# Reading a minibinder interface, mutation by mutation

The binder covers a patch where strands, helices and loops of the target meet, a surface of nonpolar side chains with charged residues around them. The target is the bacterial enzyme 2-amino-4-hydroxy-6-hydroxymethyldihydropteridine pyrophosphokinase, and the binder is a helical miniprotein of 77 residues.

Target sequence: MSDRSDRAGEDRRHRAVAWIGIGSNLDNPARHVADALATLADGAEPRLLARSRCYRTVPVGGPADQPMFCNAAAAVATTRDAPALLSYLQAIESAHGRIRDVRWGPRTLDLDIIAYDDRRSADPRLTLPHPRAHERAFVLVPLAEIAPALSLGPAGRVIDCLARVDANDIAPWRGAG

Starting binder: MEEKLARLTPEEREEYDRLFRKFYGQSIAEMLRELRDPGSADEALREDLAEPVFRRAMENFLETMLEMAERRRRRRQ

This is the structural model for those sequences.
């Protein structure tokens, strides 16, 4: 008698789903985002469940000469808890050439946990759901492509939050395919 | 979509059904049944399925999972 089906069933019951925001605005942003998505797709754990297209986004409210962002979203199934998943994502960021050992230096790639199952956390290092995603069109637009019903806490579902923000400066990345 | 789902092993289908239900409140089978025979699901699922963005997201989820399952099978060989 194989123990495998019982363990597989328990593993499936313990797997969480996490939604990840992905962004880059330095050093060929679309390539960094695409490479990050490819890394998630190649791994067995965490396992990619869904991904959005890449979007170009124009910075709002910052210096007028800021470069364009490339943003995307992904959903993964994971056996890692949220802090361990965050560490995994930080390793991906590091592989994308986080500049030097300069503390607070620019990053070529950002990966954020937007939500992790229905968990709530007030830990400032890992607030869940992400405390500002509900007001950020560059998070909401790609996230709506894969998870319009996802709750972001009191702010409501992704699709409802998206209706309340200005997304005029966001479009699919040209040549995304 | 049903053709692609038929390629999943029973274990993969069970896992994907659990994950899908976590986020849409219904199994894949329940969603497909509602699409074919409207009225079988509760009001929330019906309203979501009436919105094109929700249908597209559910299809994206399923297509991605099917692709990943296929990649896993190729790696085991």
């Amino acid at each position: 008698m194989s123990d495998r089906s019982d363990r597989a069933g328990e593993d499936r019951r313990h797997r969480a789903v996490a939604w990840i925001g992905i962004g880059s605005n330095l050093d060929n942003p679309a390539r960094h985002v695409a490479d990050a998505l490819a890394t998630l797709a190649d791994g067995a754990e965490p396992r990619l469940l869904a991904r959005s297209r890449c979007y170009r986004t124009v910075p709002v409210g910052g210096p007028a000469d800021q470069p364009m962002f490339c943003n995307a979203a992904a959903a993964v199934a994971t056996t890692r808890d949220a802090p361990a998943l965050l560490s995994y994502l930080q390793a991906i960021e590091s592989a994308h050439g986080r500049i030097r050992d300069v503390r607070w230096g620019p990053r070529t790639l950002d990966l954020d946990i937007i939500a992790y199952d229905d968990r709530r956390s007030a830990d400032p290092r890992l607030t869940l759901p992400h405390p500002r995603a509900h007001e950020r069109a560059f998070v909401l637009v790609p996230l709506a492509e894969i998870a319009p019903a996802l709750s972001l806490g009191p702010a409501g579902r992704v699709i409802d939050c998206l209706a309340r923000v200005d997304a005029n400066d966001i479009a699919p990345w040209r040549g995304a395919g | 979509m049903e053709e692609k789902l038929a390629r999943l092993t029973p274990e993969e289908r069970e896992e994907y059904d659990r994950l899908f239900r976590k986020f849409y409140g219904q199994s894949i089978a329940e969603m497909l049944r509602e699409l074919r025979d409207p009225g079988s699901a509760d009001e929330a699922l019906r309203e979501d399925l009436a919105e094109p963005v929700f249908r597209r997201a559910m299809e994206n989820f399923l297509e991605t999972m099917l692709e990943m399952a296929e990649r896993r099978r190729r790696r085991r060989q």

All structures and binding outcomes here are computed predictions, not laboratory measurements. Each design carries one or two binder mutations and is compared with its parent, the best design up to that point.

## 1. D48L and R71K

Can the variant with D48L and R71K out-bind the parent? No, it is predicted to roughly tie, and the parent stays.

D48, in helix 4, and R71, in helix 5, give up salt bridges to target R157 and D42 respectively. L48 rests against target I159, while K71 only grazes target A41. New nonpolar contact may offset the lost charge pairs, or those pairs may contribute little.

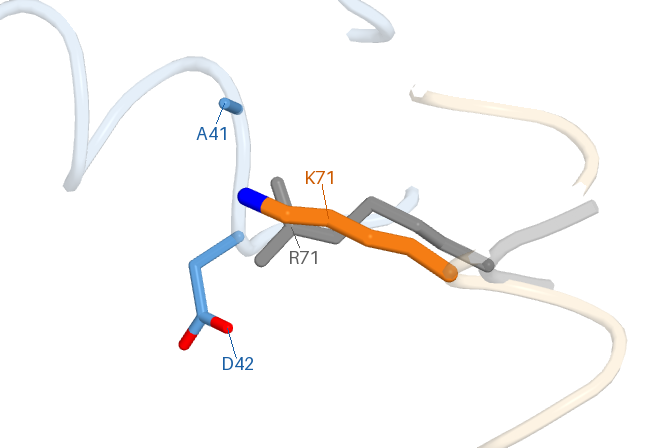
R71K beside target A41 and D42, with the old side chain gray, the new one orange and target residues blue. Dashes in these pictures mark polar contacts in a single prediction; some don't hold up in repeat predictions, and the text doesn't count them.

## 2. E14K and D48N

Is binding gained or reduced with E14K and D48N? Neither: predicted binding is about the same, so neither mutation is kept.

E14, in helix 2, loses its salt bridge to target R12, and D48 loses its bridge to target R157. Neither replacement finds a steady partner. Both bridges look dispensable, as charge pairs often are when water competes for them.

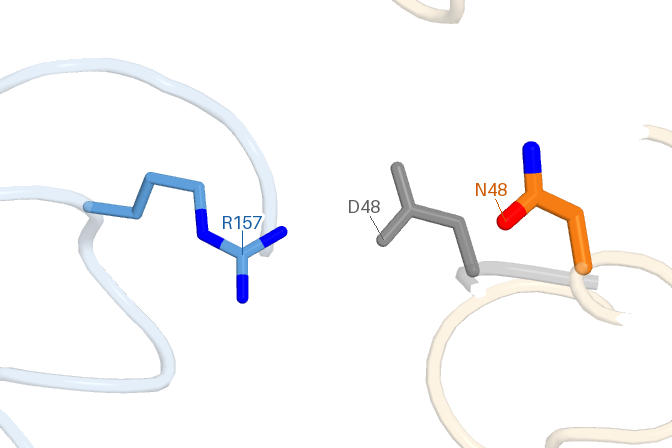
D48N beside target R157.

## 3. D48E and M68Y

What do D48E and M68Y do to affinity for the target? They lower it in the prediction and are dropped.

In the parent, M68 of helix 5 lies against target A41 and L48. The variant cannot be placed reliably, so its contacts are unknown. Since E48 keeps its charge and that position tolerates less conservative changes, the bulky tyrosine is the likelier cause.

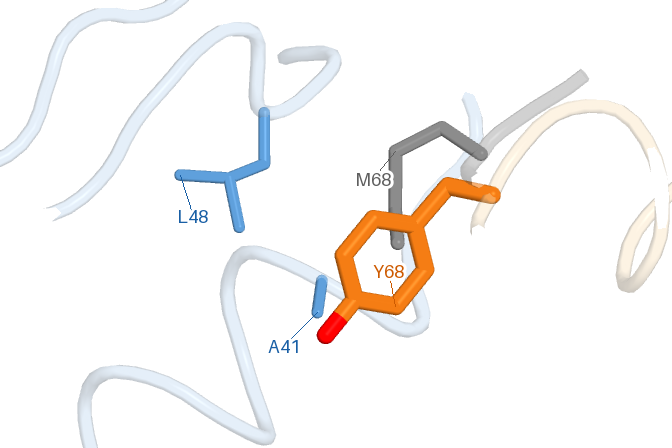
M68Y with target A41 and L48.

## 4. T64M

Is complex formation favoured or disfavoured by T64M? It is predicted to be disfavoured, and threonine stays.

T64, in helix 5, sits against target strand residues L48, L49 and A50. With methionine there, no dependable binding arrangement emerges. A reasonable inference is that the helix passes too close to the strand to accommodate a longer side chain comfortably.

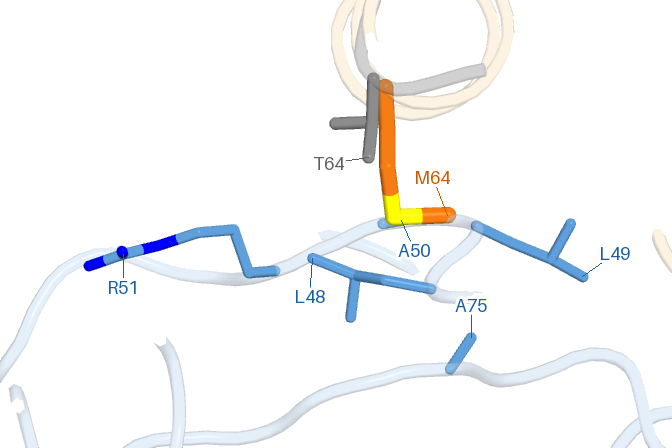
T64M laid onto the parent's pose, near target L48, L49, A50 and R51.

## 5. F23H and R72E

Do F23H and R72E help, hurt or make no difference? They help predicted binding greatly, and this design becomes the parent.

F23, in helix 2, contacts target V17 and W19. H23 instead lies against target W19 and A147, hydrogen-bonding to W19 and to the backbone of target I146. In helix 5, R72E removes a positive charge from beside target R47, which binder Y16 now touches. New hydrogen bonds and relief of repulsion could both contribute, and this design cannot separate them.

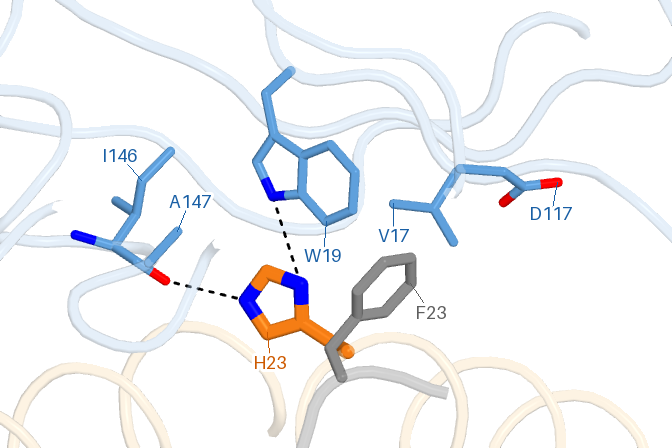
F23H among target V17, W19, I146 and A147.

## 6. H23I and E34L

Does the variant with H23I and E34L gain or lose affinity compared with the parent? It gains a great deal of predicted affinity, and both mutations carry forward.

I23 trades histidine's hydrogen bonds for nonpolar contact with target V17 and W19. Position 34, in helix 3, has no steady target contact before or after. Isoleucine plausibly suits this hydrophobic spot because it buries no polar atoms, though L34 could also act through the binder's own fold.

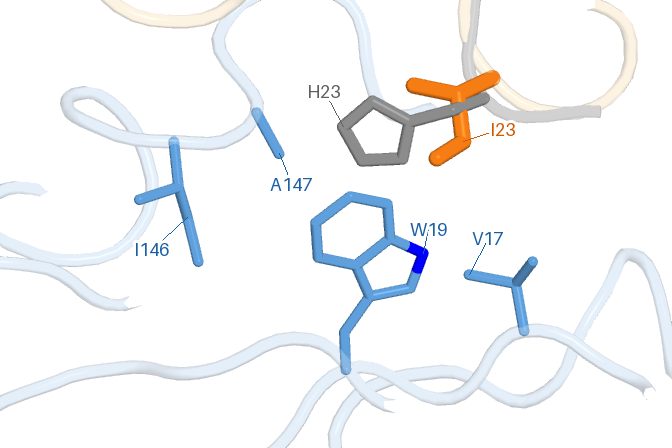
H23I among target V17, W19, I146 and A147.

## 7. R71K

Can the R71K variant out-bind the parent? No, the two are modelled as about equal, and arginine stays.

In this parent, R71 hydrogen-bonds to the backbone of target A41, and lysine does the same. A salt bridge between binder E72 and target R47 disappears at no evident cost.

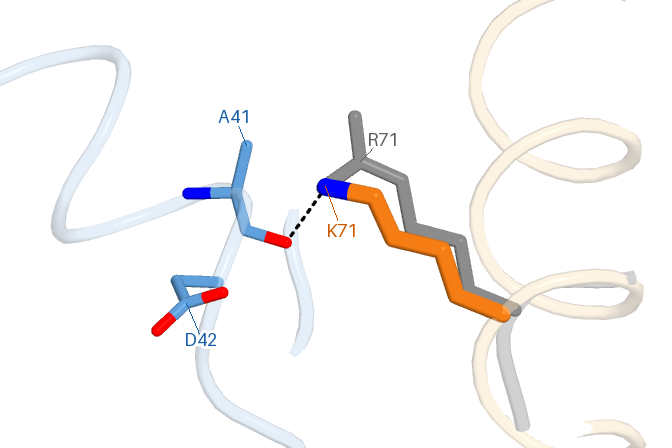
R71K next to target A41 and D42.

## 8. K22T and E67P

Is binding gained or reduced with K22T and E67P? Predicted binding is sharply reduced, and both are discarded.

K22, in helix 2, touches target V17, hydrogen-bonds to the backbone of target R15 and pairs with target D117. The shorter threonine keeps only the V17 contact. E67P removes a salt bridge to target R51 and puts proline, which lacks a backbone NH, inside helix 5. Nearby binder residues T64 and M68 also lose contacts, consistent with a disturbed helix. Either mutation could be costly.

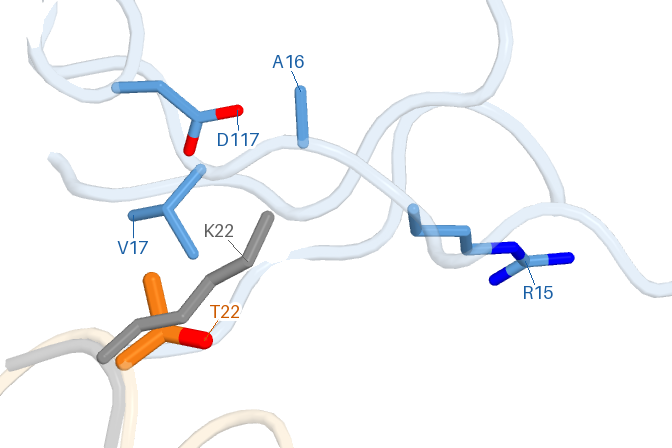
K22T with target R15, V17 and D117.

## 9. K22R and M68Y

What happens to affinity with K22R and M68Y? Computed affinity falls, so the parent is retained.

R22 reproduces lysine's contacts. Y68 still touches target R47 but loses methionine's contacts with target A41 and L48, and several polar links elsewhere vanish. Both designs containing M68Y fare worse, suggesting that a rigid ring fits less well than flexible methionine, although neither isolates it.

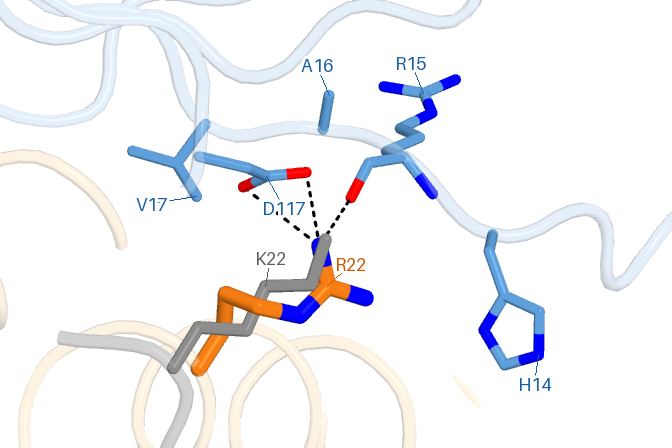
K22R with target R15, V17 and D117.

## 10. E51Q and V53S

Do E51Q and V53S favour or disfavour the complex? They strongly disfavour it in the prediction and are left behind.

V53, in helix 5, brushes target A144, P148 and I159, whereas serine makes no steady contact. Q51, in a binder loop, gains a faint contact with target I159. Contacts also shift along helix 5, where A57 loses target I146 and T64 loses target L48. The helix may sit differently, since the small local changes hardly explain so large a drop.

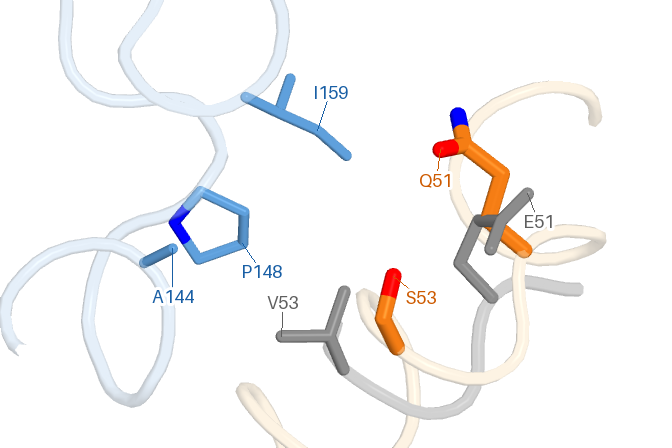
V53S and E51Q near target A144, P148 and I159.

## 11. E51M

How does E51M rate: helpful, harmful or neutral? It helps predicted binding, and this design becomes the parent.

E51 has no steady target partner, and methionine only just reaches target I159. Removing a charge near a nonpolar surface may be useful, but so light a contact leaves the reason uncertain.

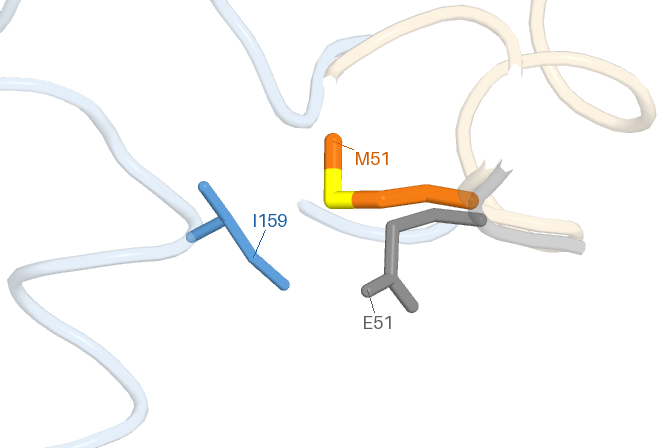
E51M beside target I159.

## 12. F61Y and T64M

Does the binder gain or lose affinity with F61Y and T64M? It is predicted to lose heavily, and neither is kept.

Y61, in helix 5, meets target L49 as phenylalanine does. M64 keeps target L48 and L49 but exchanges A50 for R51, whose salt bridge to binder E67 is lost. T64M is unfavourable alone in design 4, making it a likely contributor. The effect of the added hydroxyl at 61 is unresolved.

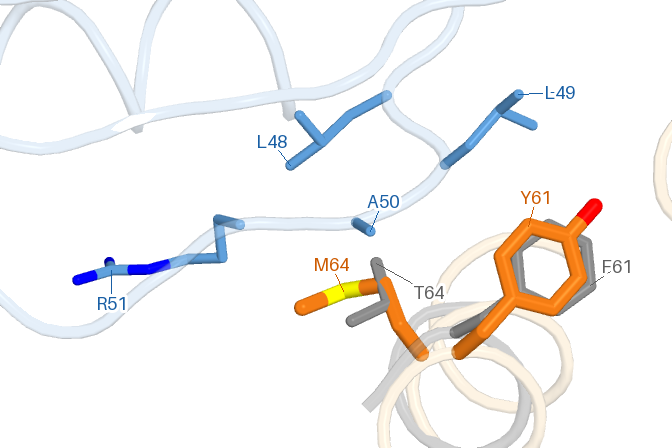
T64M and F61Y against target L48, L49, A50 and R51.

## 13. R75N

Can the R75N variant bind more tightly than the parent? No, it comes out about level in the prediction, and the parent stays.

Near the end of helix 5, R75 hydrogen-bonds to the backbone of target D42. Asparagine has no lasting contact, while binder E15 gains a salt bridge to target R12. The lost bond appears minor or readily offset.

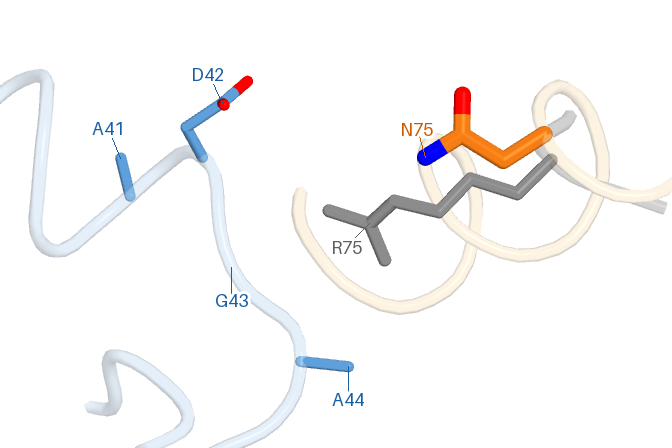
R75N near target A41, D42, G43 and A44.

## 14. V53R and R71K

Is binding strengthened or weakened by V53R and R71K? Neither: modelled binding hardly changes, and the pair is not adopted.

V53 contacts target P148, and arginine extends that to target A144 and I159, presumably through the nonpolar stretch of its side chain. K71 hydrogen-bonds to the backbone of target A41, which R71 only skims in this parent. Extra contacts do not guarantee a better design.

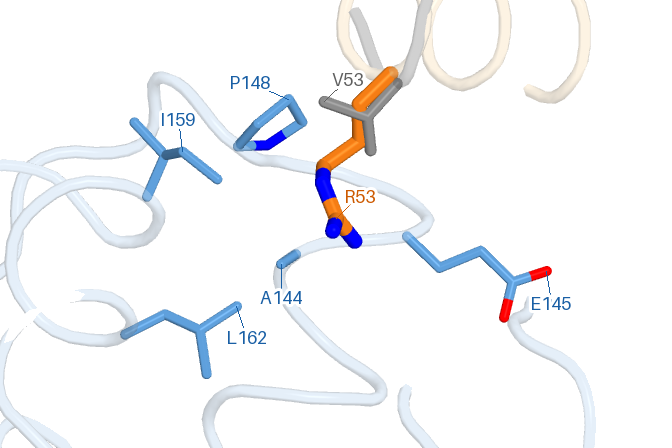
V53R among target A144, P148 and I159.

## 15. M51F and T64V

What do M51F and T64V do to affinity? They lower predicted affinity steeply and are dropped.

F51 loses methionine's light touch on target I159. V64 meets target L48, L49 and A50 just as threonine does, so the contacts explain little. Valine has threonine's shape without its hydroxyl. That group may matter, or the binder loop may accommodate phenylalanine poorly.

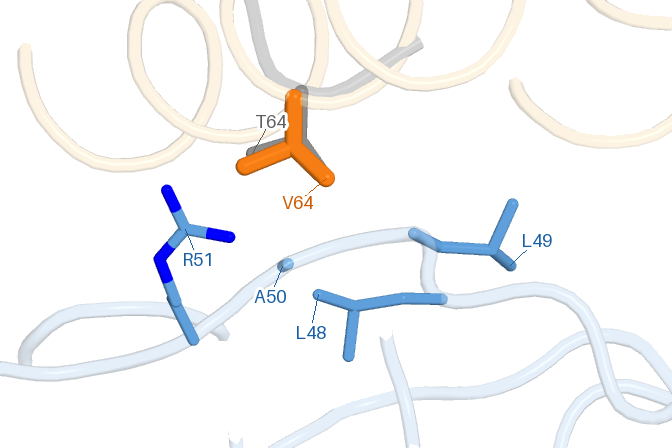
T64V against target L48, L49, A50 and R51.

## 16. E15S and F54E

Is complex formation favoured or disfavoured by E15S and F54E? It is predicted to be strongly disfavoured, so the parent stands.

In the parent, E15 of helix 2 pairs with target R15, and F54 of helix 5 covers target P148 and A149. The variant has no trustworthy placement. Putting a carboxylate against that nonpolar loop is a plausible penalty, but losing the salt bridge may also count.

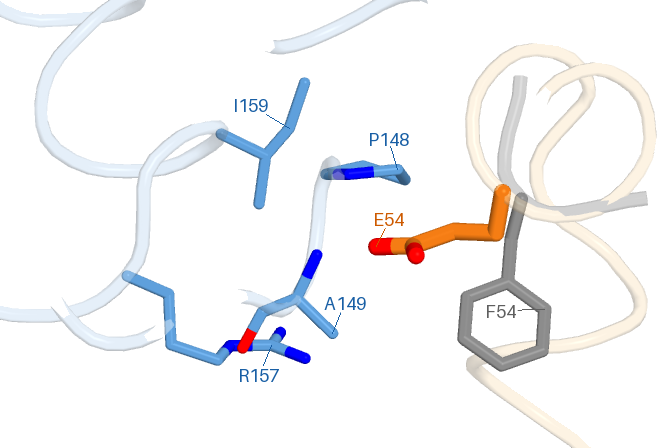
F54E laid onto the parent's pose, near target P148, A149, R157 and I159.

## 17. A57Q and F61H

Are A57Q and F61H helpful, harmful or neutral? They are very harmful to predicted binding, and neither carries forward.

Q57, in helix 5, contacts target I146 and P148 as alanine does. H61 leaves target L49 for W19 and A50, and hydrogen-bonds to the backbone of target I146. Both mutations bring polar groups onto a largely nonpolar surface, and the new bond may not repay the cost of stripping away their water.

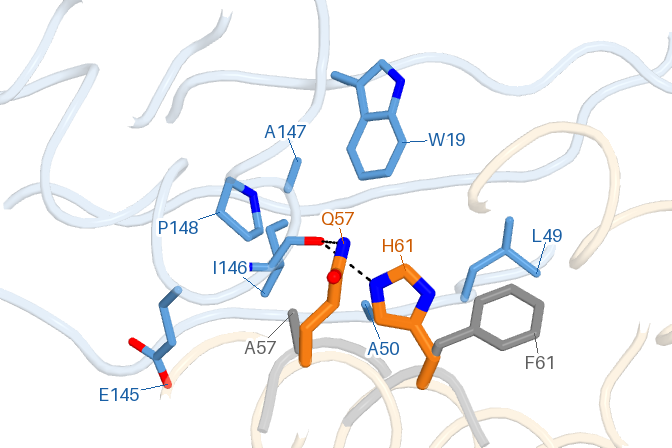
A57Q and F61H among target W19, L49, A50, I146 and P148.

## The best design and what the target wants

Design 11 is the best overall. It differs from the start by F23I, E34L, E51M and R72E, is predicted to bind far better, and has a confidently modelled interface.

Final binder: MEEKLARLTPEEREEYDRLFRKIYGQSIAEMLRLLRDPGSADEALREDLAMPVFRRAMENFLETMLEMAERERRRRQ

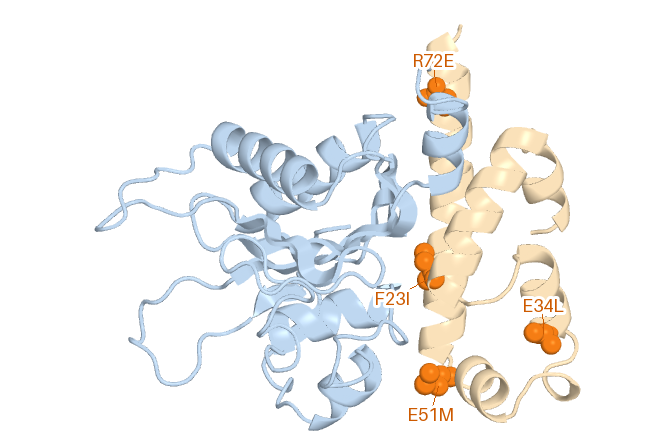
The whole final complex, with the target pale blue, the binder pale orange and side chains that differ from the start as orange spheres.

The predictions favour a mostly nonpolar interface carried by binder helices 2 and 5. Isoleucine at 23 meets target V17 and W19. Binder V53, F54 and the small A57 cover the region around target P148. Binder F61 and the compact T64 lie on the strand around target L49, with flexible M68 reaching target A41 and L48. Methionine is preferred to glutamate at loop position 51, while the separate contribution of binder L34 is unknown.

Around this core, the favoured designs keep a long, positive side chain at 22 for target D117, glutamates at 15 and 67 for target R15 and R51, and no positive charge at 72 beside target R47. The polar contacts at binder positions 14, 48, 71 and 75 look more negotiable.

The predictions argue against methionine at 64. From paired mutations, and so with less certainty, they also argue against valine at 64, phenylalanine at 51, tyrosine at 68, proline within helix 5, serine at 53, and polar replacements at 54, 57 and 61.